# Shaping a nanobody against an ArsC family transcriptional regulator

A phenylalanine at the very end of the target sequence offered its aromatic ring to the binder. The target was an ArsC family transcriptional regulator, and the binder was a nanobody. Every structure and binding outcome described here was computed, not measured.

Target sequence: MRDIKRENPTEEELQAWHKKSGLPLKCFFNTSGQQYKELNLSKKLPSMSEDEQFALLASSGMLVRRPILTGEDFVLVGF

Starting nanobody: QVQLQESGGGLVQAGGSLRLSCAASGRSISTDIMGWFRQAPGKEREFVAAVNGSGSRTYYADSVKGRFTISRDNAKNTVFLQMNSLKPEDTAVYYCAGVTVDLSRDTDEIDSYWGKGTQVTVSS

This is the structural model for those sequences.
Amino acid sequence: MRDIKRENPTEEELQAWHKKSGLPLKCFFNTSGQQYKELNLSKKLPSMSEDEQFALLASSGMLVRRPILTGEDFVLVGF
Amino acid sequence: QVQLQESGGGLVQAGGSLRLSCAASGRSISTDIMGWFRQAPGKEREFVAAVNGSGSRTYYADSVKGRFTISRDNAKNTVFLQMNSLKPEDTAVYYCAGVTVDLSRDTDEIDSYWGKGTQVTVSS
Repeated sequence: MRDIKRENPTEEELQAWHKKSGLPLKCFFNTSGQQYKELNLSKKLPSMSEDEQFALLASSGMLVRRPILTGEDFVLVGF
Repeated sequence: QVQLQESGGGLVQAGGSLRLSCAASGRSISTDIMGWFRQAPGKEREFVAAVNGSGSRTYYADSVKGRFTISRDNAKNTVFLQMNSLKPEDTAVYYCAGVTVDLSRDTDEIDSYWGKGTQVTVSS
């Protein structure tokens, strides 16, 4: 399992994981996290494009819901 | 708040089978992704299997593919793990876990929930 707090995911990694997961992009956000709440993202995300959301997630590993479980054919988030 | 209770663990000889059950209470888990993880002494917890809310998609670690089958019965609020062709390497505490995918949910600090585990011991 990758430690995303120390090695913030890149936009390319997040895009690939999102595609493979089949999950809504919001599922990748740590919605219970302090930074998510401080930035008021529950109200802002609906107006953001997916590209903006990937850039935001890549800007801070504390925004990324963890852990991210990757396999050859799947990505699962948040266990 | 969901509470999970695993059952069905025990001692079995290599080549044998066990069926684990995970009963959920507190609310329906029918929309959650549910999974099984395991942890052997001195090792990190590892993913075993998962199943989506409807049961239409299942996911397996390579080490158990073809031997283990995850399923769910939403009417009984229960998840199962059928373990066949067991090996000593499968010896571990097995944990049931769930994660919400409901986008309207904005609850404090609870992204996932875990059972207390059930011991599976496979002897040679």

Residues are numbered sequentially along each chain, not by an antibody scheme. In the starting model, that phenylalanine, target F79, lay among binder I33 of CDR1, framework residues F37 and W114, and A97, V99 and S112 of CDR3. Binder F47 and Y59 covered target strand residues F74 and L76, while binder V101 and L103 reached the patch formed by target P24, K26 and C27. Each variant was made from the best design so far, called the incumbent, and compared with it.

## CDR3 and the hydrophobic face

The takeaway for G35L, L103N and D111T was that predicted binding deteriorated sharply. Binder L103 had rested against target P24 and K26, whereas the polar asparagine found no steady partner. Binder T111 lost the aspartate's marginal contact with target R65, and binder L35 grazed target L76 instead of F79. The whole pose changed, so no single mutation could be blamed.

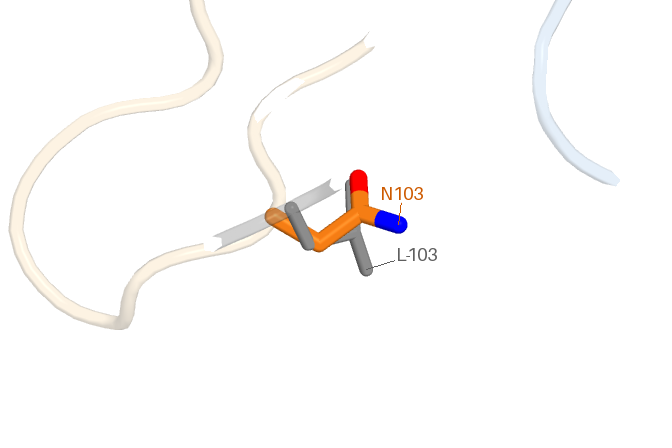
L103N, with the old binder laid onto the new pose, the old side chain gray and the new one orange; target residues, blue in other close-ups, are too distant to be drawn. Only one of the repeated predictions is pictured each time, with dashes for its possible hydrogen bonds; some don't hold up in repeat predictions, and the text doesn't count them.

What G98I did to predicted binding was weaken it greatly. This CDR3 glycine had only brushed target F79, yet with isoleucine the nanobody could not be placed reliably. The position may have lacked room for a branched side chain, or needed a backbone shape that glycine adopts easily.

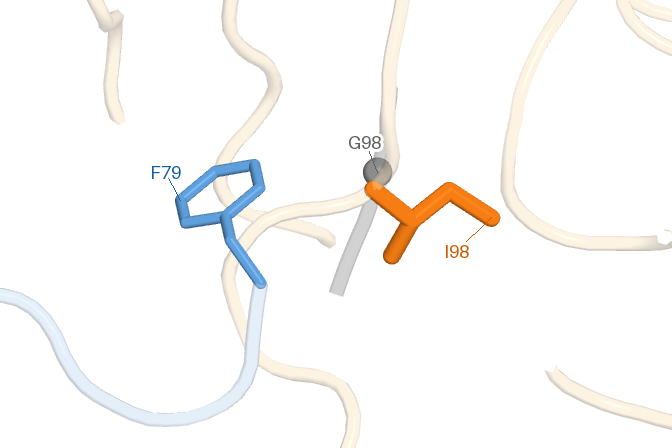
G98I beside target F79, with the variant laid onto the earlier pose.

The variant with G35I, Y59E and E109T was annotated as lowering predicted affinity. In CDR2, Y59 had covered target F74 and L76; in an altered pose, the glutamate met L76 and F79, plausibly poor surroundings for a charge. Binder I35 and T109 made only glancing contacts. The starting design remained the incumbent.

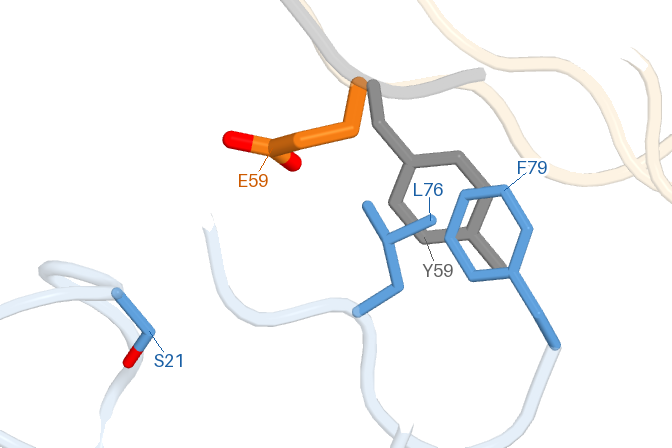
Y59E with target S21, L76 and F79, the old binder laid onto the new pose.

One would expect the T100V variant, compared with the incumbent, to bind the target more tightly. Both residues made a backbone hydrogen bond to target R65, so that contact did not explain the gain. Elsewhere, binder I33 picked up target L76, and binder L103 traded target P24 for C27. Replacing a hydroxyl with a methyl may have subtly resettled CDR3. T100V was carried forward.

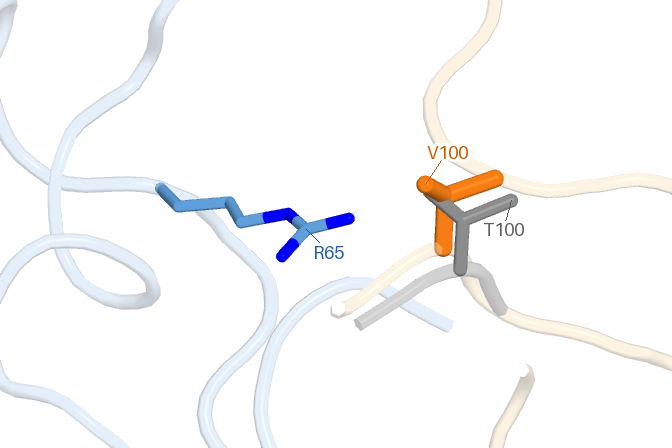
T100V beside target R65.

## Around target L76 and F79

Following I33L, V100T and E109L, the binder was predicted to bind more weakly. Binder L33 kept the isoleucine's contacts with target L76 and F79, but the restored T100 no longer held target R65. Binder L109 settled on target K26 and C27, while binder L103 left them for target P24. Undoing T100V probably contributed, and extra packing against target L69 and F79 did not compensate.

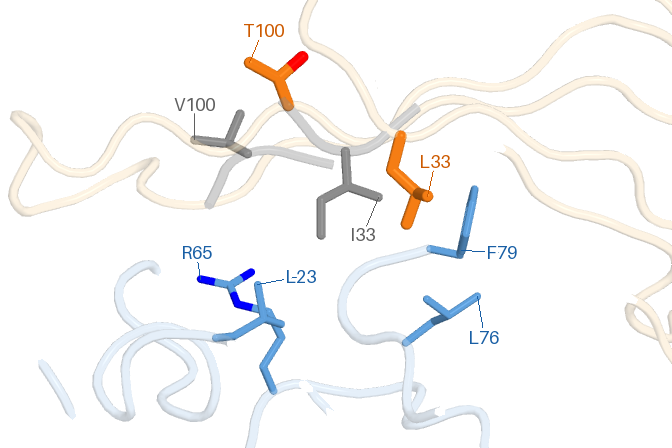
I33L and V100T with target L23, R65, L76 and F79.

For G98P, the takeaway was a large loss of predicted binding. Where the binder's glycine had lightly touched target F79, proline left no dependable model of the complex. Proline restricts the backbone and removes its amide hydrogen, so this result, like that of G98I, suggested a need for glycine's flexibility or small size.

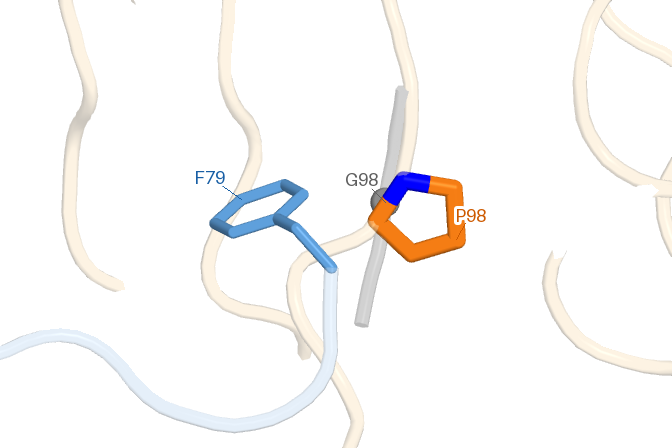
G98P near target F79, with the variant laid onto the earlier pose.

What A50P, E109L and S112F did together was weaken modelled binding severely. Binder P50 met target L69 and F79, and binder L109 lay against target G71 and F74, pairing its backbone with that of target T70. Both positions had scarcely touched the target before. Binder residue 112, meanwhile, left target F79 for L69. These contacts belonged to a different pose, a reminder that new contacts need not add up to a better interface.

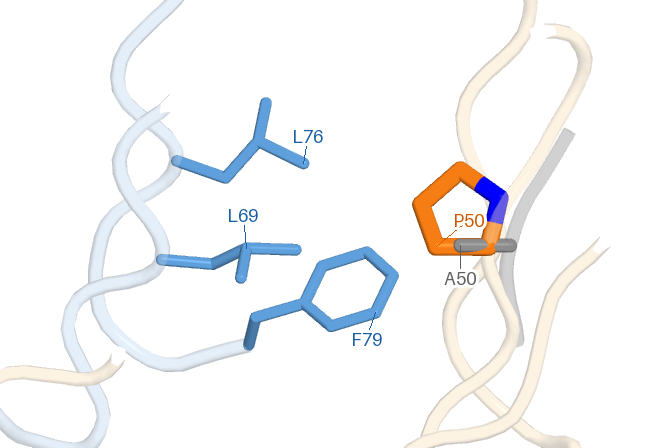
A50P with target L69, L76 and F79, the old binder laid onto the new pose.

The variant with I33F, Y59I and V99L was classed as affinity-lowering in the prediction. Binder I59 and L99 kept their predecessors' partners, but binder F33 lost target F79 and lay against L23 and L76. The ring may have been too large for the isoleucine's niche, although poorer fit at the other positions could not be excluded.

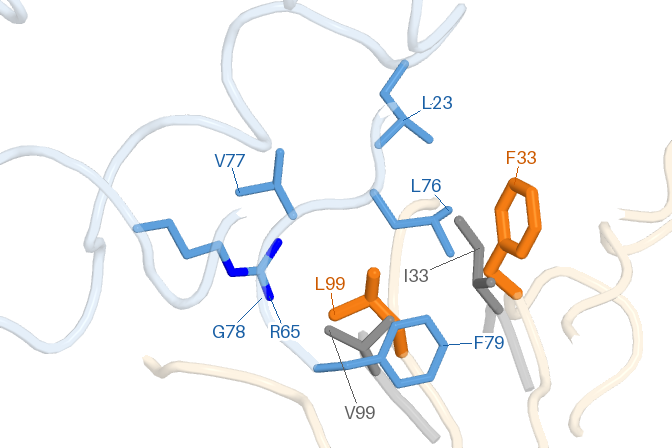
V99L and I33F with target L23, R65, L76, G78 and F79.

One would expect the variant with I33V, Y59D and L103N to bind far more weakly than the incumbent. It yielded no trustworthy pose. Binder I33 and Y59 had covered the target's hydrophobic strand face, and binder L103 had lain against target K26 and C27. Each mutation removed nonpolar surface, a likely cause of the combined loss.

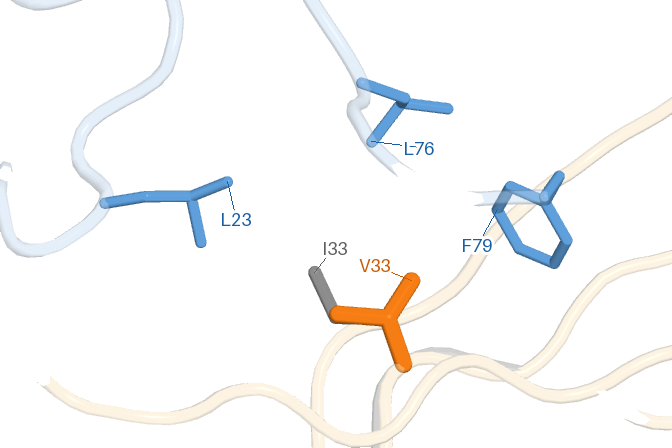
I33V with target L23, L76 and F79, the variant laid onto the earlier pose.

Following G98W, V99W and L103Q, computed binding was much weaker, and the binder's placement was uncertain. Adjacent tryptophans probably crowded the region where binder V99 had fitted against target G78 and F79, while glutamine made the leucine's site polar. Losing binder G98 might alone have sufficed.

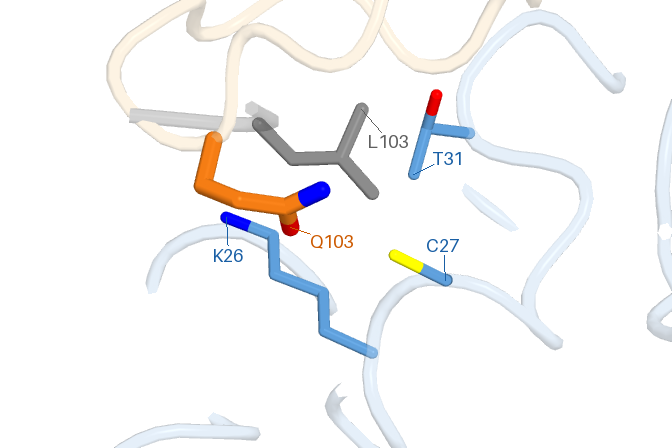
L103Q with target K26, C27 and T31, the variant laid onto the earlier pose.

The takeaway for A97L was that predicted binding fell steeply. The binder's alanine had lain directly against target F79, and leucine gave no convincing complex. Both side chains are nonpolar, so size was the likely problem: a methyl group could leave space for the ring that a leucine would fill. The T100V design remained the incumbent.

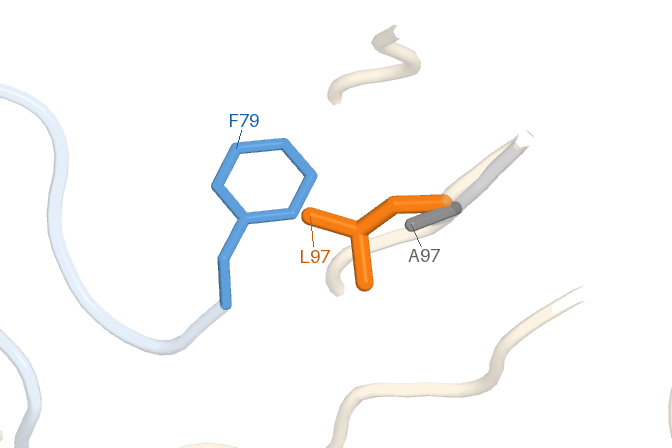
A97L beside target F79, with the variant laid onto the earlier pose.

## CDR3 along target G78, R65 and K26

What M34V, R105D and S112G did to predicted binding was strengthen it. Binder S112 had leaned on target F79, whereas the glycine formed a backbone-to-backbone hydrogen bond with target G78. Binder I110 gained contact with target S32 and a backbone hydrogen bond to target R65, and binder F47 reached target L69. Neither V34 nor D105 of the binder touched the target steadily, though either could have acted indirectly. All three mutations were kept.

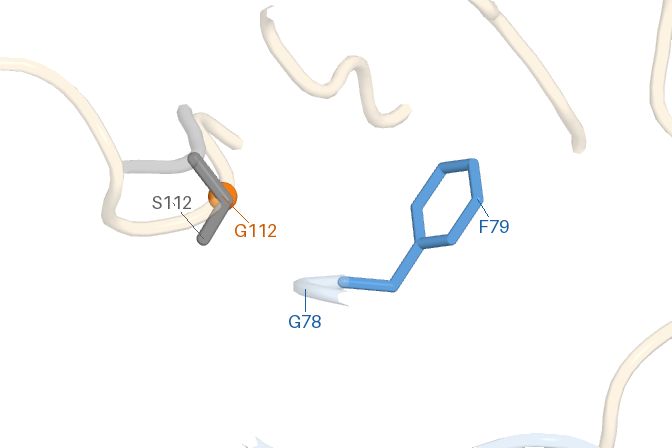
S112G with target G78 and F79.

The variant with S104K, I110S and G112R was annotated as enhancing predicted affinity. Binder R112 lay against target G78 and hydrogen-bonded to the backbones of target R66 and G78, despite the like charge of target R65 nearby. Binder S110 gave up the isoleucine's contacts with target N30, S32 and R65, and binder K104 had no steady partner.

Elsewhere in CDR3, V101 gained target P24, L103 gained target R65, and the previously idle D105 hydrogen-bonded to target Y36. The loop appeared to have found a better overall fit, although the credit could not be divided among the mutations. This variant became the incumbent.

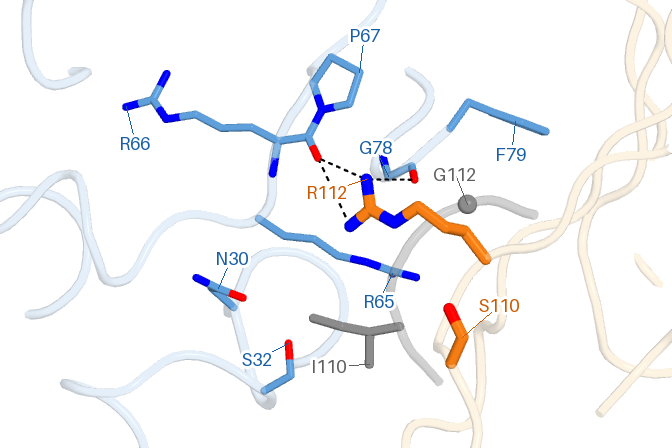
G112R and I110S with target N30, S32, R65, R66 and G78.

One would expect the variant with V101S, L103M and D111E to bind much more weakly than this incumbent. Binder V101 had covered target P24 and C27, but serine only skimmed C27. Binder M103 lost the leucine's packing on target K26, C27 and R65, along with its backbone hydrogen bond to K26. Binder E111 preserved the salt bridge to target R65 but not the backbone hydrogen bond, and binder D105 lost its bond to target Y36. Conserving charge was evidently not enough when the surrounding fit loosened.

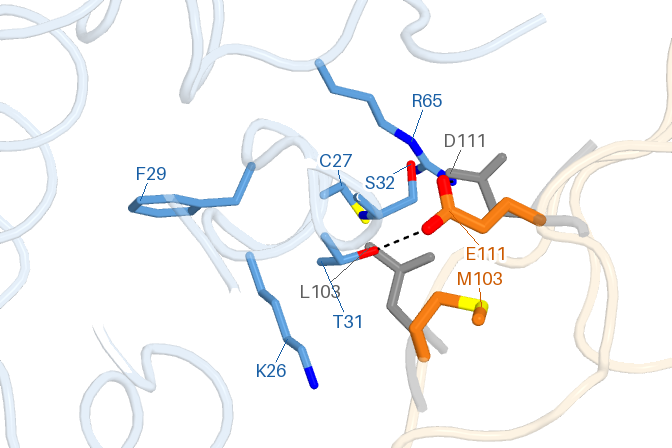
L103M and D111E with target K26, C27, T31 and R65.

Following I33V, V101I and D105T, the binder was predicted to bind far less strongly, with no reliable pose. Binder D105 had formed a salt bridge with target K26 and touched target Y36 and S42, and neutral threonine could not supply that charge. Trimming binder I33 beside target F79 or enlarging binder V101 beside target P24 and C27 may also have mattered.

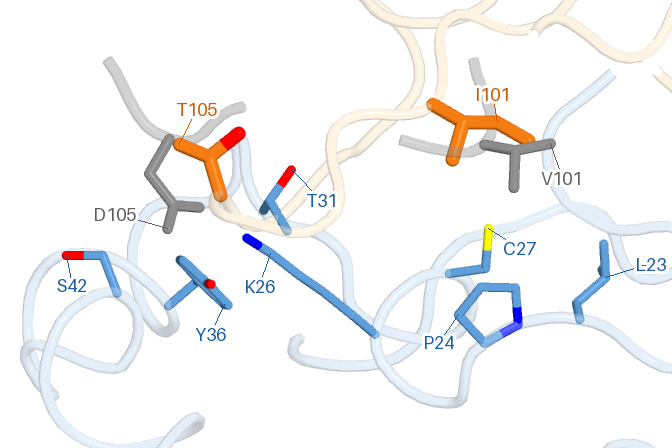
V101I and D105T with target P24, K26, C27, Y36 and S42, the variant laid onto the earlier pose.

For G35I, V99L and D111P, the takeaway was a severe decline in predicted binding. Without a credible pose, only the old contacts offered clues. Proline could not reproduce the salt bridge from binder D111 to target R65, and the other mutations added bulk near target F79. The incumbent was retained.

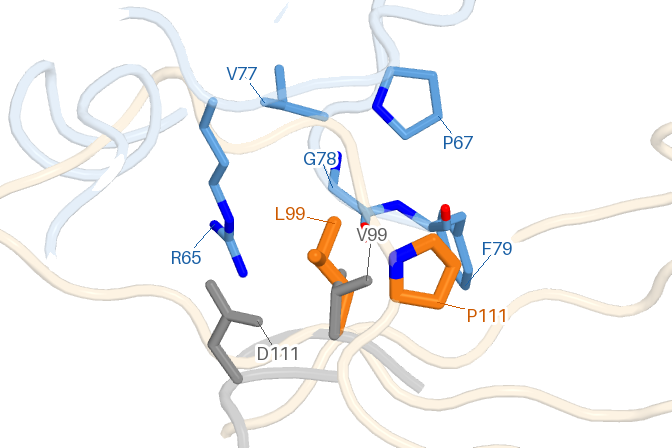
V99L and D111P with target R65, P67, G78 and F79, the variant laid onto the earlier pose.

## The whole interface

The best design carried M34V, T100V, S104K, R105D, I110S and S112R. It was predicted to bind far better than the starting nanobody, and its interface was modelled with confidence.

Final nanobody: QVQLQESGGGLVQAGGSLRLSCAASGRSISTDIVGWFRQAPGKEREFVAAVNGSGSRTYYADSVKGRFTISRDNAKNTVFLQMNSLKPEDTAVYYCAGVVVDLKDDTDESDRYWGKGTQVTVSS

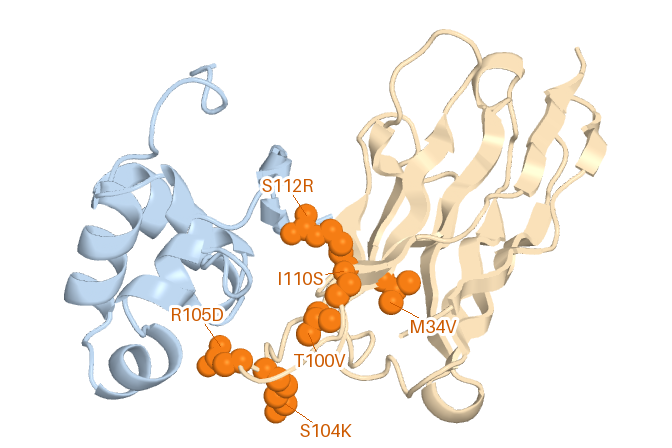
The final complex, with the target pale blue, the binder pale orange and side chains that differ from the start as orange spheres.

The predictions favored a close-fitting nonpolar pocket for target F79, built from binder I33, F37, A97, V99 and W114, with aromatic binder F47 and Y59 over target F74 and L76. In CDR3 they favored valine over threonine at 100, and aliphatic V101 and L103 against the patch of target P24, K26 and C27.

Polar contacts surrounded this core: binder D105 with target K26 and Y36, binder D111 with target R65, and binder R112 with the target backbone at R66 and G78. Binder R57 also bonded to the backbone of target K20 and S21, and binder K65 paired with target D73, though neither was varied.

The clearest things to avoid, each shown by single mutations, were a bulky residue at binder position 97 and a bulky or rigid replacement for binder G98. Combined mutations argued, less directly, against enlarging binder G35, replacing I33, placing an acid at 59 or making 101 and 103 polar. Overall, the predictions favored a binder that left room for target F79, enclosed it in nonpolar side chains and met the target's nearby positive charges with aspartates in CDR3.